# Mutating an antibody Fv against a rhodanese domain

The target is a rhodanese domain-containing protein from Erysipelotrichaceae, and the binder is an antibody Fv with one heavy and one light variable domain.

Target sequence: MLDEQPLIIDVRQPDEFAHGHIPGAINVPLTDIVELTLEDEAILVCQTGRQSFAAKLILDDKGFRTKRMVNGMLQWEGPLE

Starting design: VH: EVKLEESGGGLVQPGGSMKLSCAASGFDINEEIMDWVRQSPEKGLEWVAEIQNNSKNEAIHYAESVKGRFTVSRDDSKSSVYLQMNSLRAEDTGIYYCSGESFKYWGQGTLVTVSA VL: QVVLTQSPGIMSASPGEKVTITCSASSSASLFYWFQQKPGTSPKLWIYSTAYRMSGVPARFRGSGSGTSYSLTISRMEAEDAATYYCQQINPSSSTFGGGTKLEIK

The site spans a helical face bearing Arg50, Phe53, Ala54, Leu57 and Ile58, with Val34 nearby, and extends to Thr48, Arg68, Val70 and Asn71. Residues are numbered sequentially along each chain, not by an antibody scheme. Binder residues are marked heavy or light; all others belong to the target.

All structures and binding changes here are computed, and none is confirmed by measurement. Each trial is compared with the parent sequence, the best design up to that point.

## The helical face and its flanks

Trial 1 puts tyrosine in place of both heavy Asn53, which grazes Asn71, and heavy Ser102, which rests against Phe53. The result is likely a much poorer binder than the parent sequence. No reliable pose emerges, so crowding by the larger rings is only a possible cause.

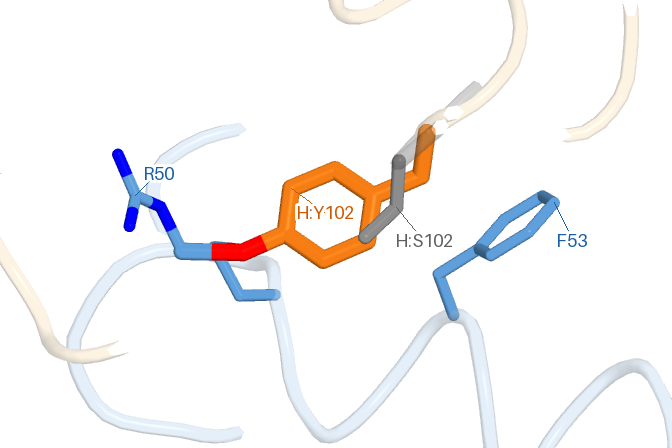
Tyrosine in place of heavy Ser102 near Arg50 and Phe53, with the old side chain gray, the new one orange and target residues blue. These views use one predicted model apiece and draw its polar contacts as dashes; only those that persist from model to model count as bonds in the text.

Trial 2 places serine at heavy Asp35, aspartate at heavy Glu101, glycine at light Tyr48 and phenylalanine at light Tyr52. Asp35 forms a salt bridge with Arg50, and Glu101 contacts Phe53. Tyr48 covers Ala54, Leu57 and Ile58, while Tyr52 meets Val34 and Ile58. Predicted affinity worsens sharply, and the binder's placement becomes uncertain. Losing both a charge pair and a broad ring is a plausible cause.

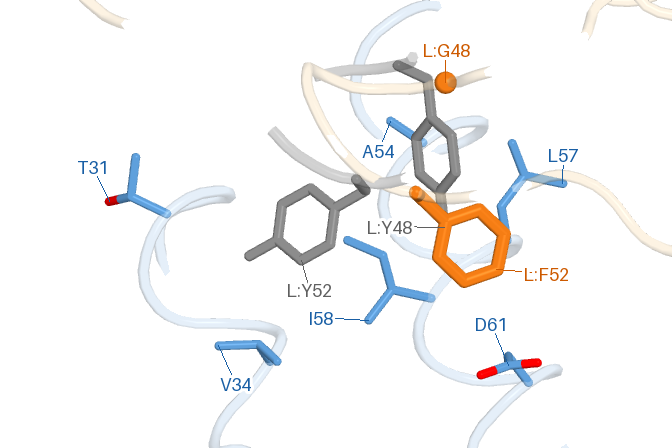
Glycine at light 48 and phenylalanine at light 52, near Val34, Ala54, Leu57 and Ile58.

Trial 3 has arginine in place of heavy Glu32, the salt-bridge partner of Arg68; phenylalanine in place of heavy Glu101, beside Phe53; and leucine in place of light Ser49, which brushes Leu30 and Ala54. The modelled complex shows severely impaired binding and no dependable geometry. Repulsion between the new arginine and Arg68 may contribute.

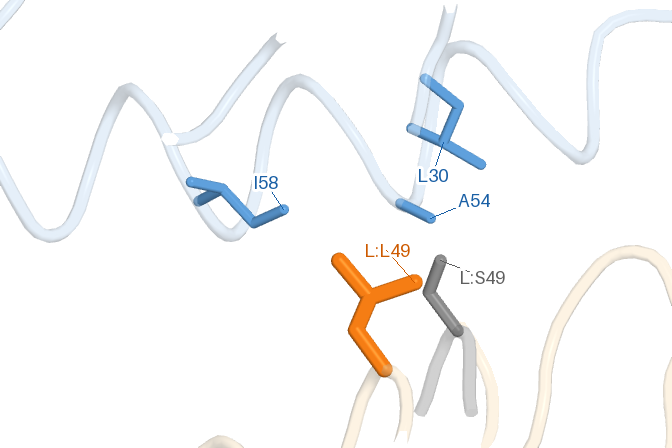
Leucine in place of light Ser49, near Leu30, Ala54 and Ile58.

Trial 4 introduces glutamine at heavy Asp35 and tryptophan at heavy Phe103, both in contact with Arg50. It adds valine at heavy Glu58, at the edge of Leu74, and glutamine at light Tyr52, over Val34 and Ile58. This is likely a far weaker binder, and its pose is unresolved. Neutralizing heavy 35 is one suspect among several.

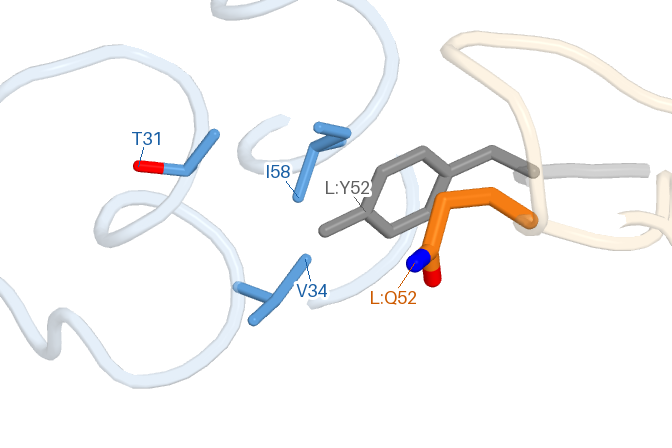
Glutamine in place of light Tyr52, near Thr31, Val34 and Ile58.

Trial 5 puts isoleucine in place of light Tyr48 and light Tyr52, which share Ile58; tyrosine in place of heavy Ser102, beside Phe53; and lysine in place of light Pro92, which skims Thr48. Computed affinity falls steeply, with no trustworthy pose. Branched side chains may cover the helical face less well than flat rings.

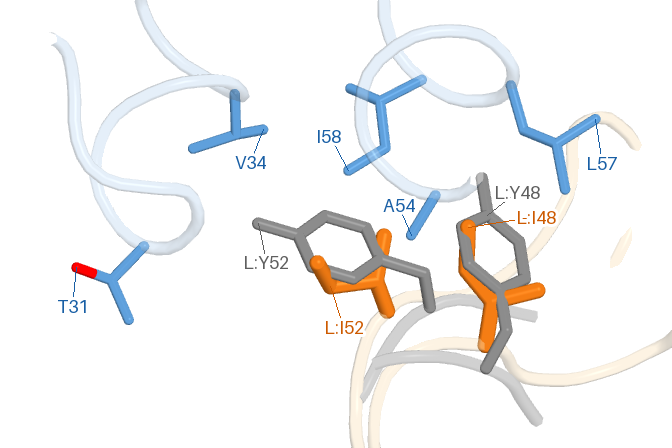
Isoleucine at light 48 and light 52, near Val34, Ala54, Leu57 and Ile58.

## The loops at Thr48 and Asn71

Trial 6 places lysine at heavy Glu31 and heavy Gln52, which contact Val70 and Asn71 respectively. Glutamine replaces heavy Glu58, just touching Leu74, and leucine replaces heavy Glu101, against Phe53. The modelled complex shows impaired binding and an uncertain orientation. Every mutation makes the binder more positive, which may suit an arginine-bearing site poorly.

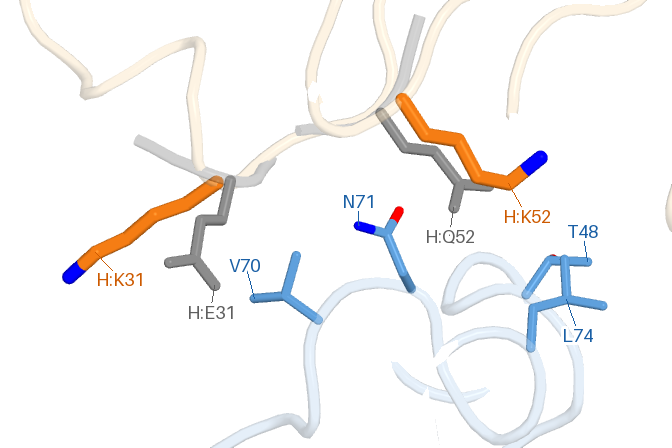
Lysine at heavy 31 and heavy 52, near Thr48, Val70 and Asn71.

Trial 7 has valine in place of heavy Ile33, against Thr48 and Arg50; leucine in place of heavy Gln52, against Asn71; valine in place of heavy Glu58, near Leu74; and tyrosine in place of light Ile90, against Arg50. This is likely a poorer binder than the parent sequence. The prediction settles on no clear pose, although altered packing around Arg50 could be responsible.

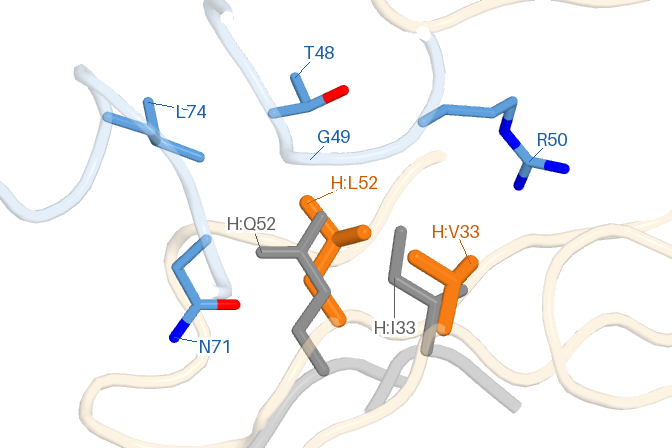
Leucine at heavy 52 and valine at heavy 33, near Thr48, Arg50 and Asn71.

Trial 8 puts proline in place of heavy Asn53, which grazes Asn71; asparagine in place of heavy Ser102, beside Phe53; and glycine in place of light Ser94, which has no steady contact. Predicted affinity improves, and this design becomes the parent sequence. Heavy Pro53 lies against Val70 and Asn71, with a backbone hydrogen bond to Asn71. Heavy Asn102 keeps the Phe53 contact while packing against Arg50 and hydrogen bonding to it. Both positions may favor compact residues over the tyrosines tried earlier, but no mutation can be credited alone.

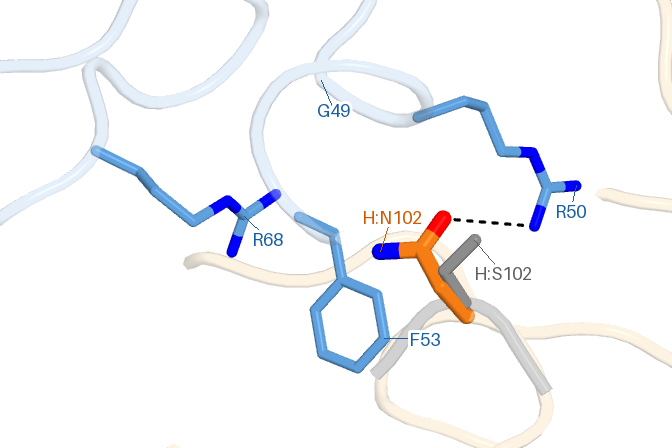
Asparagine in place of heavy Ser102, near Gly49, Arg50, Phe53 and Arg68.

Trial 9 places tryptophan at heavy Ile33, which contacts Arg50, and glutamine at light Tyr33, which brushes Arg50 and Phe53. The modelled complex shows weaker binding. The tryptophan keeps the Arg50 contact and hydrogen bonds to the Thr48 backbone, and further bonds link heavy Gln52 to Asn71 and light Ser30 to Gln51. However, light Gln33 makes no steady contact, heavy Phe103 leaves Arg50, and light Leu31 leaves Arg50 and Gln51. The lost packing seems to outweigh the new bonds.

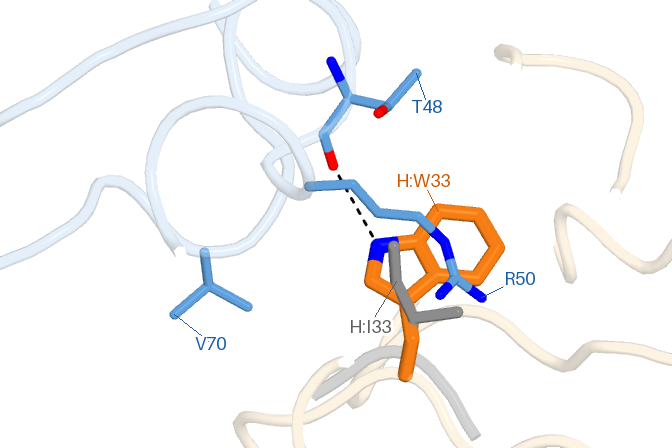
Tryptophan in place of heavy Ile33, near Thr48, Arg50 and Val70.

## The light chain footprint

Trial 10 has histidine in place of light Tyr52, over Val34 and Ile58, and aspartate in place of light Pro92, which skims Thr48. This is likely a better binder and is carried forward. Histidine preserves both contacts. Aspartate packs against Gln47 and Thr48 and hydrogen bonds to Thr48, which may offset its nearness to the like-charged Glu16.

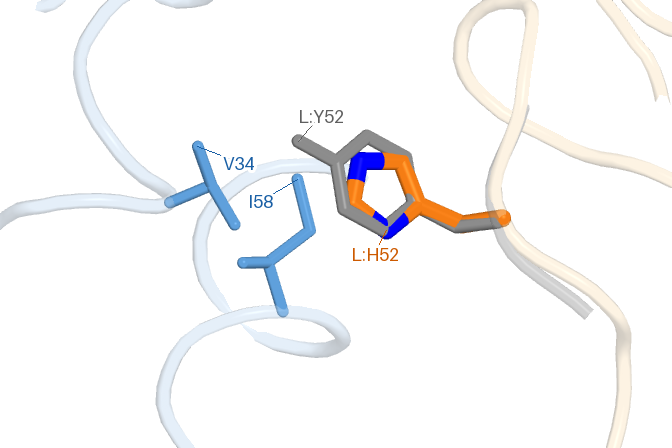
Histidine in place of light Tyr52, beside Val34 and Ile58.

Trial 11 puts phenylalanine in place of light Leu31, which meets Leu30, Arg50 and Gln51, and serine in place of light Asn91, just touching Arg50. Predicted affinity worsens greatly. Phenylalanine keeps the same partners and serine loses only a marginal contact, so the contacts do not explain the drop.

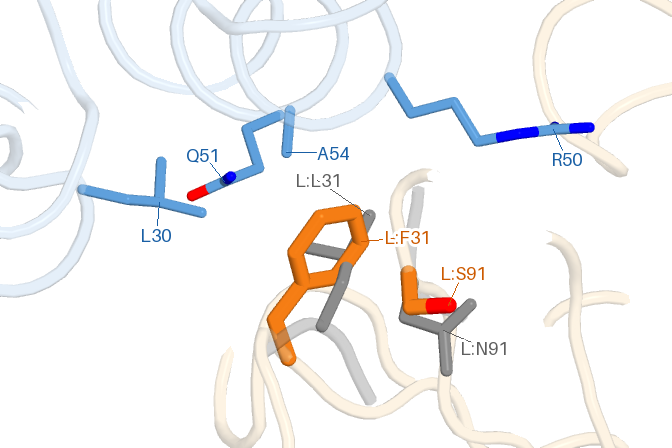
Phenylalanine at light 31 and serine at light 91, with Leu30, Arg50, Gln51 and Ala54.

Trial 12 places arginine at heavy Glu101 and glutamate at heavy Lys104, both against Phe53, and arginine at light Tyr48, over Ala54, Leu57 and Ile58. The modelled complex shows badly impaired binding, and the pose shifts. Heavy Arg101 stays on Phe53, but heavy Glu104 only brushes Leu57, and light Arg48 trades its packing for a salt bridge with Asp61. The light chain gains contacts with Thr48, Gln51 and Ala54, while the heavy chain loses Glu31 packing on Val70, the Glu32 bridge to Arg68 and the Pro53 bond to Asn71. Gains on one side apparently cannot pay for losses on the other.

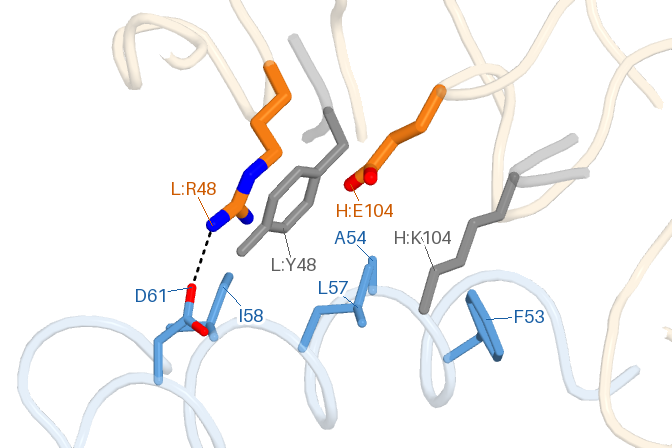
Arginine at light 48 and glutamate at heavy 104, near Phe53, Leu57, Ile58 and Asp61.

## The rim and the surroundings of Arg50

Trial 13 introduces phenylalanine at heavy Ile29 and leucine at light Ala29, neither in steady contact. It adds lysine at heavy Asn57 and glycine at light Asn91, which graze Leu74 and Arg50 respectively. This is likely a better binder and becomes the parent sequence. Of the new residues only the glycine touches the target, faintly, at Arg50. Heavy Pro53 also stops packing against Asn71, and light Tyr48 against Ala54. The contacts do not account for the gain; a change in loop shape is one possibility.

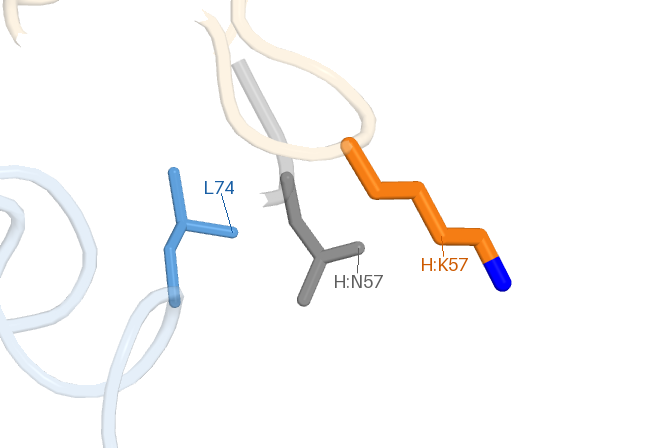
Lysine in place of heavy Asn57, with Leu74.

Trial 14 puts tyrosine in place of heavy Ile33, which packs against Arg50, and heavy Glu50, which forms a salt bridge with it. Valine replaces light Ser49, brushing Leu30, Ala54 and Ile58, and proline replaces light Gly91, brushing Arg50. Computed affinity falls sharply. Heavy Tyr33 packs against Thr48 and Arg50 and bonds to the Thr48 backbone, light Val49 firms up its contacts, light Ser30 bonds to Gln51, and light Pro91 stays marginal. Heavy Tyr50 touches Arg50 but cannot balance its charge, which is the likeliest cost.

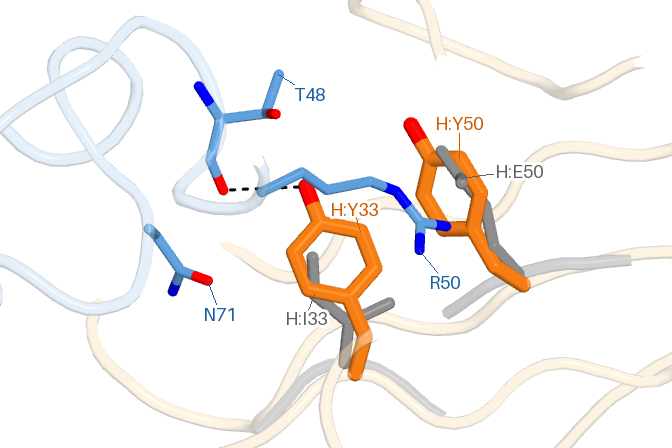
Tyrosine at heavy 33 and heavy 50, near Thr48, Arg50 and Asn71.

Trial 15 has aspartate in place of heavy Glu31, against Val70, and phenylalanine in place of heavy Asp35, paired with Arg50. Serine replaces heavy Asn54, skimming Val70 and Asn71, and threonine replaces heavy Lys56, skimming Gln75. The prediction shows greatly impaired binding and no credible pose. As in trials 2 and 4, losing the heavy 35 carboxylate is a likely contributor, though never tested alone.

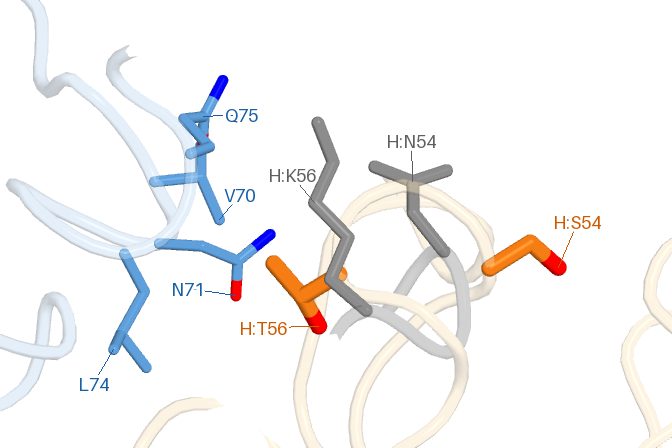
Threonine at heavy 56 and serine at heavy 54, near Val70, Asn71, Leu74 and Gln75.

## What the target asks of a binder

The best design comes from trial 13 and retains the mutations of trials 8 and 10. It is predicted to bind far better than the start, with a confidently modelled interface.

Final design: VH: EVKLEESGGGLVQPGGSMKLSCAASGFDFNEEIMDWVRQSPEKGLEWVAEIQPNSKKEAIHYAESVKGRFTVSRDDSKSSVYLQMNSLRAEDTGIYYCSGENFKYWGQGTLVTVSA VL: QVVLTQSPGIMSASPGEKVTITCSASSSLSLFYWFQQKPGTSPKLWIYSTAHRMSGVPARFRGSGSGTSYSLTISRMEAEDAATYYCQQIGDSGSTFGGGTKLEIK

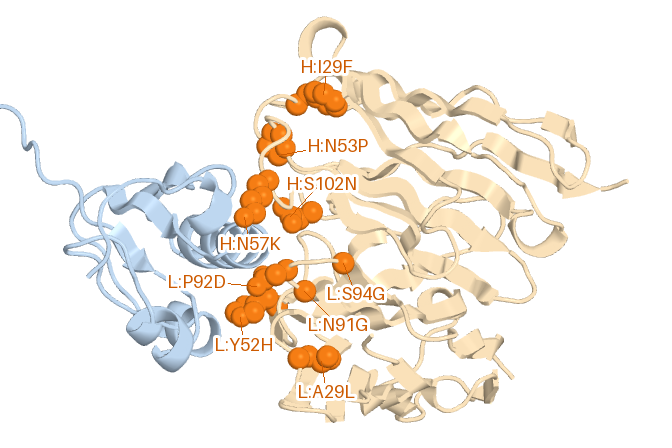
The final complex, with the target pale blue, the binder pale orange and side chains that differ from the start as orange spheres.

The predictions favor an acidic, closely packed setting for Arg50. Heavy Asp35 and Glu50 balance its charge, heavy Asn102 hydrogen bonds to it, and heavy Ile33 and Phe103 surround it together with light Leu31 and Ile90. Heavy Glu32 supplies a further acid for Arg68.

On the helical face, the favored design keeps light Tyr48 over Leu57 and Ile58, light His52 over Val34 and Ile58, and heavy Glu101, Asn102 and Lys104 against Phe53. The loops take mostly polar partners: heavy Gln52 bonds to Asn71 and the Thr48 backbone, and light Asp92 meets Gln47 and Thr48. Heavy Glu31 and Pro53 cover Val70.

The predictions disfavor removing the acids that face the arginines, replacing light Tyr48 or heavy Glu101, and placing large rings at heavy 33, 53 or 102. Extra hydrogen bonds do not appear to compensate for lost packing or charge pairing. Because every trial combines mutations, these preferences remain inferences about each position.